Researcher: Which surface of the target, ribosome-binding factor A from Actinomycetota, does this 63-residue minibinder cover?

Target: MPKDFPRADRVERLAREVLGEAISGLKDPRIGFATVTSVRVSPDLRRARAWVSILGGDDEREATMDALRHATPHLRSVLGREVRLRHTPQLEFLEDESAARGARIDEVLRGDARATADGTDAGPPGAGGEDGA

Starting binder: PSEAEKILEKIVIFVKKNLKIYGDENAPKNLFRQFRRKNEDKLSEEELEELYKEFIELVSEDQ

Predicted structure:
Amino acid sequence: MPKDFPRADRVERLAREVLGEAISGLKDPRIGFATVTSVRVSPDLRRARAWVSILGGDDEREATMDALRHATPHLRSVLGREVRLRHTPQLEFLEDESAARGARIDEVLRGDARATADGTDAGPPGAGGEDGA
Amino acid sequence: PSEAEKILEKIVIFVKKNLKIYGDENAPKNLFRQFRRKNEDKLSEEELEELYKEFIELVSEDQ
């Protein structure tokens, strides 16, 4: 039922679009080629997690994540303005490694569930309902 | 192929994976904007527009 929560789904989709566009406009040279793959927002709309897929090796990914963390206050401001939330959620960026590593079907056969422990892997929510709008 | 073209080929592959996995229809535009910014002092606007057309064509292929 929470996954079908209309307000949360709409916020998450809009946030993904807004953050993806905002990141593409950042001028920080440390930011590589990155796209926002999903956003999850807490039920009280106070926290937002954004997963980012990044092209490149370890150095490029680390530099990009570091730059995004430094840009978080700015990106949070963009999020609040564009999605028009009563309370702008606290924003956190996490790396989505699935697309960058090209996870193979073989991993799926071995239970490619990856660590789904609480804090680290709340998803990428490859739950498949979030096709780009 | 120039260094920019080599990078663009990698971006095509990356974008196609993201479209396949997540359906992120904004990824092509967003990723090319990042490419343009990185190369705008190396390439003319005309060259960038030509690369954009090629990029979109490659990303749209169902291979």

Modeller: It covers the loop bearing target F33, the strands carrying T35, T37 and S53, and the helix around S24. The binder's first helix lies across F33 and the strands, while its second meets F33 and S24. All structures and outcomes here are computed predictions about the interface, not measurements.

Researcher: Take the best design so far as the reference for each mutant. What does K38L, in the second helix, do?

Modeller: Predicted binding is reduced. Both lysine and leucine rest against target F33, so the more hydrophobic side chain gains no new partner. The contacts don't explain the loss.

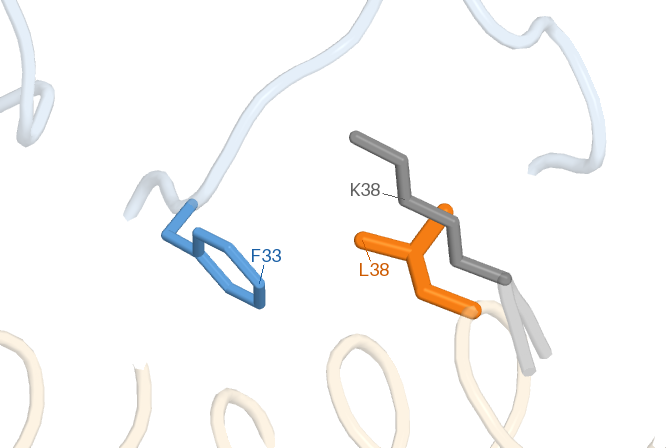
K38L beside target F33, with the old side chain gray, the new one orange and target residues blue. Dashes in these pictures mark polar contacts in a single prediction; the description keeps to bonds found in a majority of the models.

Researcher: And R33M, on the same helix?

Modeller: Predicted binding is about the same. Methionine still touches target S24 but loses arginine's hydrogen bond to it. Binder N30, Q34 and R37 gain hydrogen bonds to that serine, which may compensate.

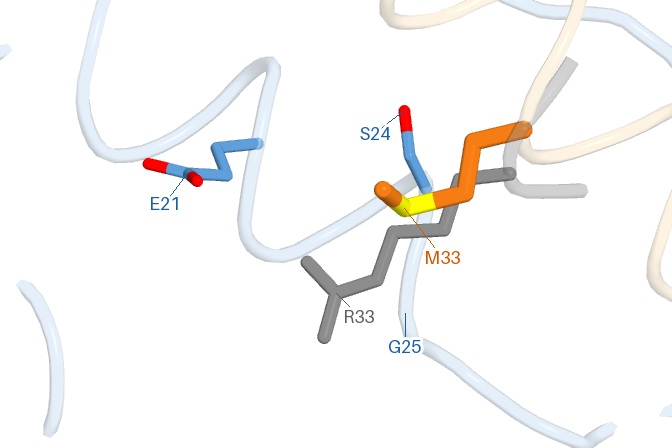
R33M with target E21, S24 and G25.

Researcher: What about F14R+R33D, one substitution in each helix?

Modeller: The pair is computed to be strongly unfavorable, with no reliable bound arrangement. In the reference, binder F14 lies against target T35, S53, I54 and L55, and binder R33 bonds to target S24. Burying a charge in place of the ring could be costly, but either substitution may contribute.

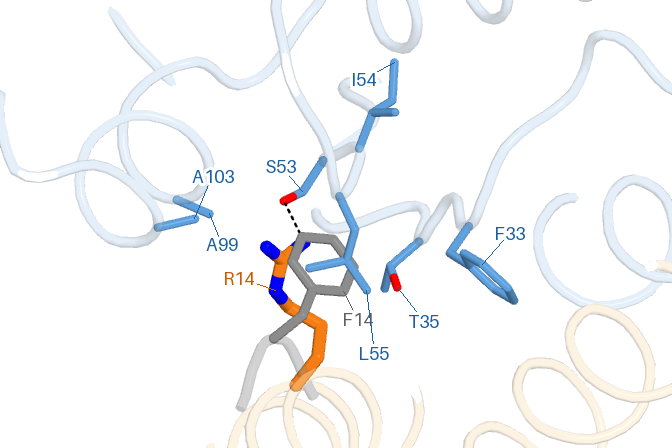
F14R with target T35, S53, I54 and L55.

Researcher: How does L31F, in the second helix, fare?

Modeller: It is expected to reduce affinity sharply. Leucine touches target F33, and phenylalanine also reaches A34 and T35. Binder F14 loses target T35, while new contacts appear, including a salt bridge from binder K17 to target D106. The larger ring may force a poorer fit despite these additions.

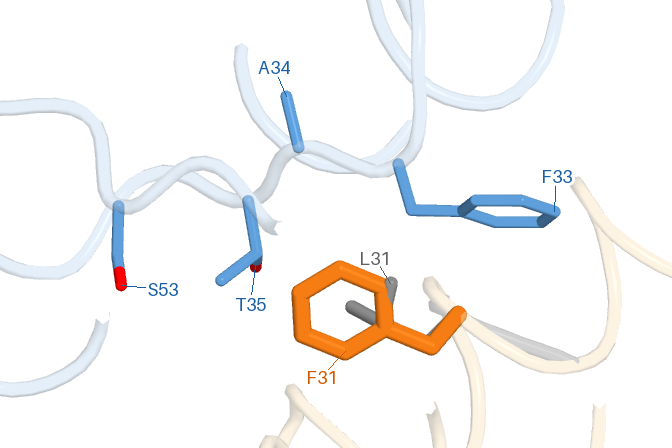
L31F with target F33, A34 and T35, the old binder laid onto the new pose.

Researcher: What happens with F14H+Q34P?

Modeller: Predicted binding is greatly reduced, and the binder cannot be placed with confidence. Histidine makes position 14 more polar. Proline removes the glutamine that touches target S24 and F33 and bonds to the A34 backbone, and it may distort the second helix. Their effects can't be separated.

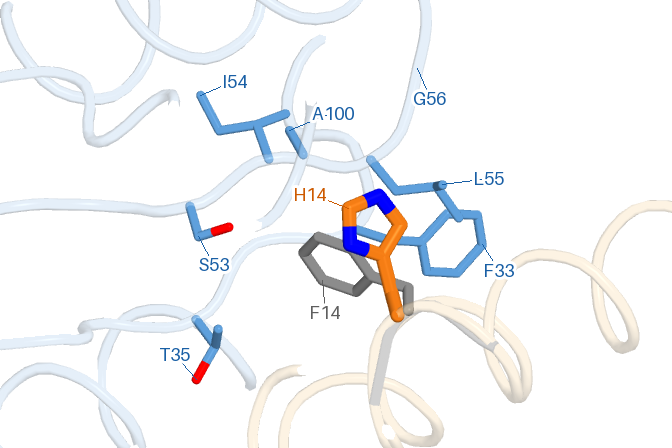
F14H laid onto the earlier design's pose, with target T35, S53, I54 and L55.

Researcher: And N18Q, in the first helix?

Modeller: This is computed to be favorable, and the mutant becomes the reference. Asparagine only grazes target T35 and T37; glutamine, one carbon longer, also brushes S53. Extra reach may suit these hydroxyl-bearing strand residues, though such faint contacts explain little.

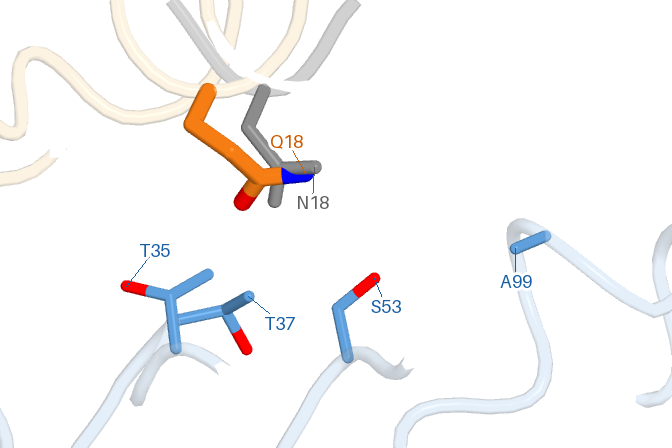
N18Q with target T35, T37 and S53.

Researcher: What does F14I do on that background?

Modeller: Predicted binding falls steeply. Phenylalanine covers target S53, I54 and L55, whereas isoleucine keeps only L55, and binder Y22 loses its hydrogen bond to target D96. New contacts elsewhere, including a salt bridge from binder K29 to target E21, don't compensate. Hydrophobicity alone seems insufficient without the broad ring.

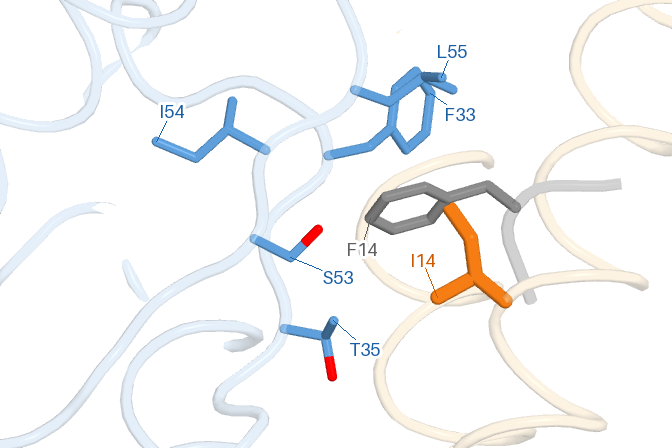
F14I with target S53, I54 and L55.

Researcher: How about Y22N+L31T, which alters both helices?

Modeller: Together they are expected to reduce affinity. Asparagine keeps the backbone hydrogen bond to target R16 and adds one to the T37 backbone, but loses tyrosine's bond to D96. Threonine scarcely reaches target F33 and T35, both of which leucine now rests on. Either smaller side chain could be responsible.

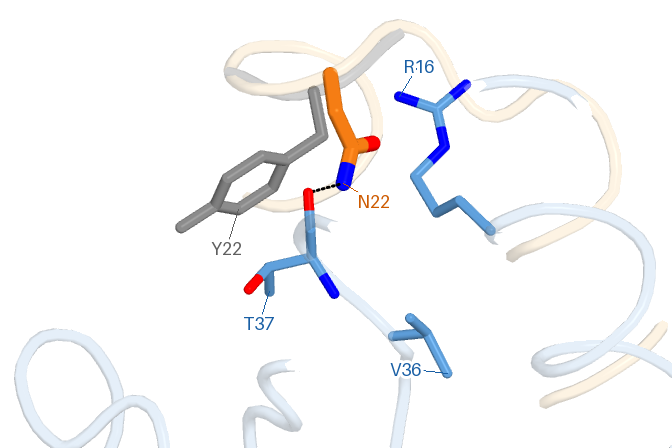
Y22N with target R16, V36 and T37, the old binder laid onto the new pose.

Researcher: And A27L, early in the second helix?

Modeller: It is computed to be highly unfavorable. Alanine just skims target T35; leucine presses against it, and binder Y22 loses its backbone hydrogen bond to target R16. The added bulk may wedge the surfaces apart.

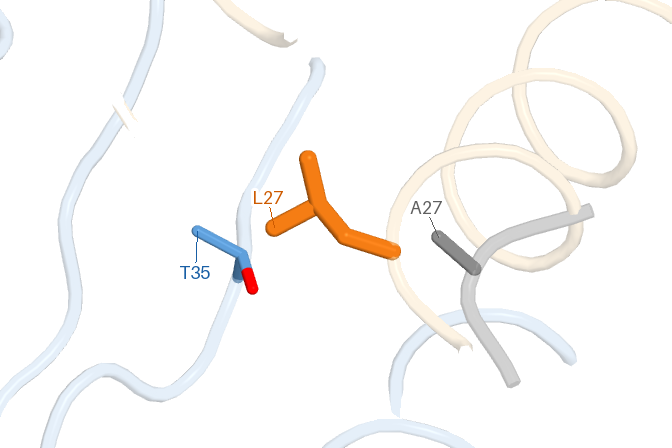
A27L with target T35.

Researcher: What about I7V, in the first helix?

Modeller: Predicted binding is essentially unchanged, so the reference keeps isoleucine. Both side chains contact target F33, suggesting that the extra carbon matters little.

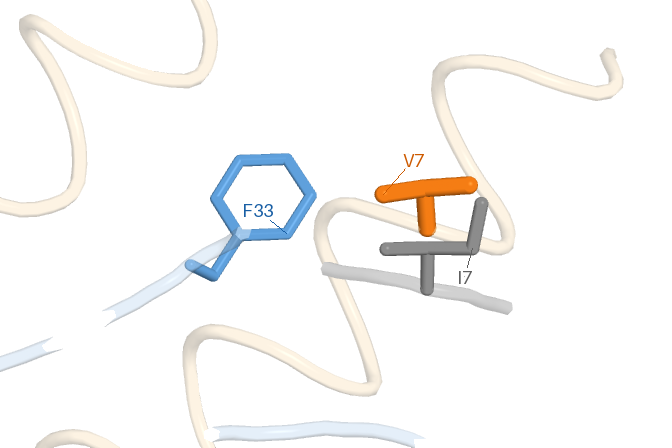
I7V with target F33.

Researcher: And K29R, in the second?

Modeller: This one is computed to be roughly neutral and isn't kept. Lysine has only a glancing contact with target E21, and arginine makes no lasting one, as fits a peripheral position.

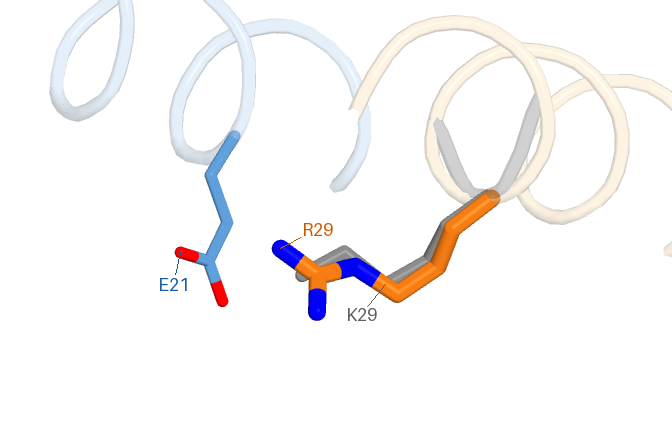
K29R with target E21.

Researcher: What comes of the neighboring substitutions N30S+L31Y?

Modeller: They are expected to reduce affinity severely, and no dependable pose emerges. In the reference, asparagine meets target S24, and leucine meets target F33 and T35. Crowding by tyrosine would echo L31F, but serine's share is unknown.

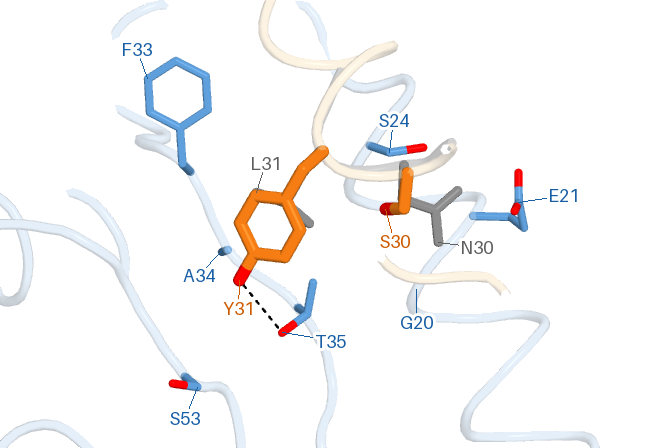
N30S+L31Y with target S24, F33, A34 and T35.

Researcher: How does K10R+Y22Q, within the first helix, compare?

Modeller: Predicted binding is reduced. Arginine, like lysine, hardly touches target L55, though it also brushes G56. Glutamine stays against target T37, but the hydrogen bonds to R16 and D96 disappear. That loss is a plausible cause, although neither substitution is isolated.

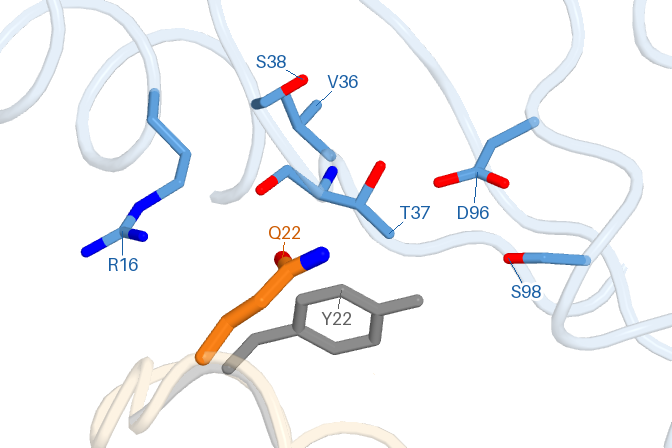
Y22Q with target R16, T37 and D96.

Researcher: And K10Y+L31H?

Modeller: The combination is computed to be very unfavorable, leaving the binder's placement uncertain. Tyrosine replaces a lysine at the fringe of target L55, while histidine puts a polar ring where leucine meets target F33 and T35. Trouble at position 31 would match the other mutants there, but remains an inference.

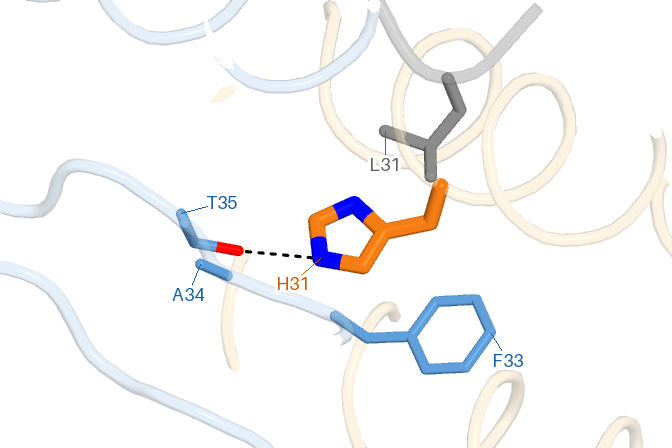
L31H with target F33, A34 and T35.

Researcher: What does I7G+Y22K do?

Modeller: Predicted binding drops a long way. Neither new residue holds a contact, so position 7 gives up target F33, and position 22 gives up target R16, T37 and D96. Glycine may also loosen the first helix.

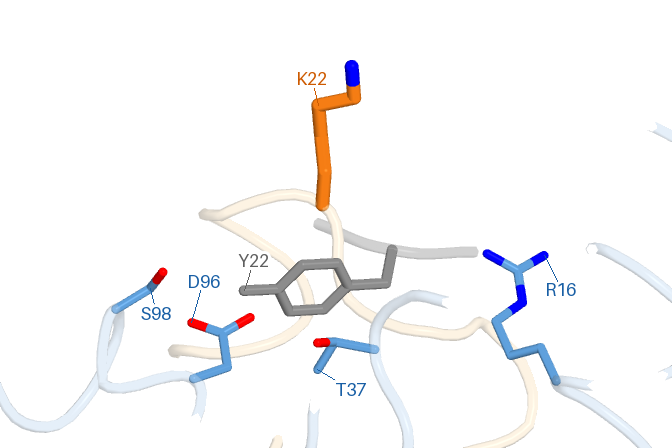
Y22K with target R16, T37, D96 and S98.

Researcher: And I11V+R37M, in the first and second helices respectively?

Modeller: The pair is expected to enhance affinity and is carried forward. Valine keeps isoleucine's contact with target F33. Methionine lies against target G25 and K27 as arginine does, without arginine's hydrogen bonds to the backbone of S24, G25 and L26. Binder Q34 gains a bond to the target G32 backbone. Removing a positive charge near target K27 may help, but neither substitution can take sole credit.

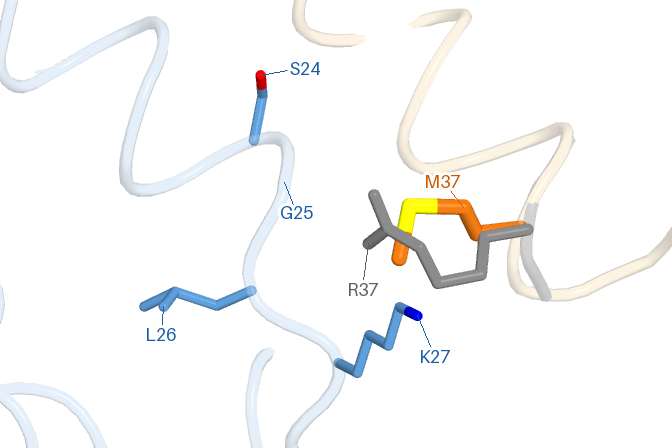
R37M with target S24, G25, L26 and K27, the old binder laid onto the new pose.

Researcher: Which design is best overall?

Modeller: The one carrying I11V+N18Q+R37M, whose interface is confidently modelled and whose predicted binding is much improved over the start.

Its sequence: PSEAEKILEKVVIFVKKQLKIYGDENAPKNLFRQFRMKNEDKLSEEELEELYKEFIELVSEDQ

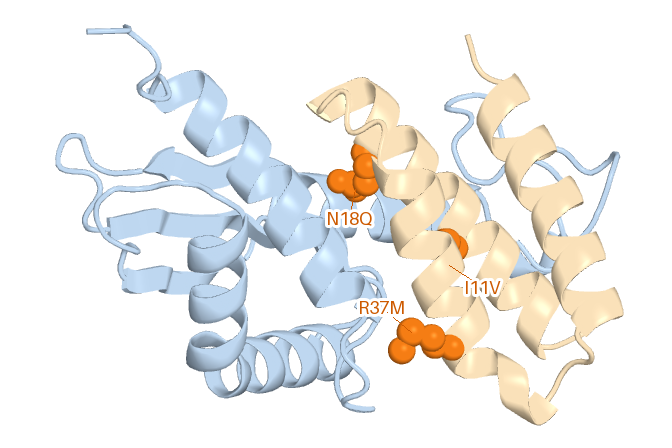
The final complex, with the target pale blue, the binder pale orange and the side chains from I11V+N18Q+R37M as orange spheres.

Researcher: So what does this target want from a binder?

Modeller: The predictions favor nonpolar packing around target F33, supplied by binder L31, F35, isoleucine or valine at 7 and 11, and probably the carbon stem of K38, which fares better than leucine. Along the strands, they favor phenylalanine at 14 against target S53, I54 and L55, glutamine at 18, which in the final design bonds to target T35, and tyrosine at 22, resting on target T37 and bonding to R16, D96 and S98. On the second helix, binder Q34 bonds to the target backbone at G32 and A34, and uncharged methionine at 37 suits target G25 and K27, at least alongside I11V.

They argue against extra bulk at binder position 27, rings at 31 and the loss of phenylalanine at 14. Replacing binder Y22 or putting proline at 34 also looks risky, though that evidence comes only from paired substitutions. Fit appears to matter more than added contact, since L31F and A27L both touch more of the target yet sharply reduce predicted binding.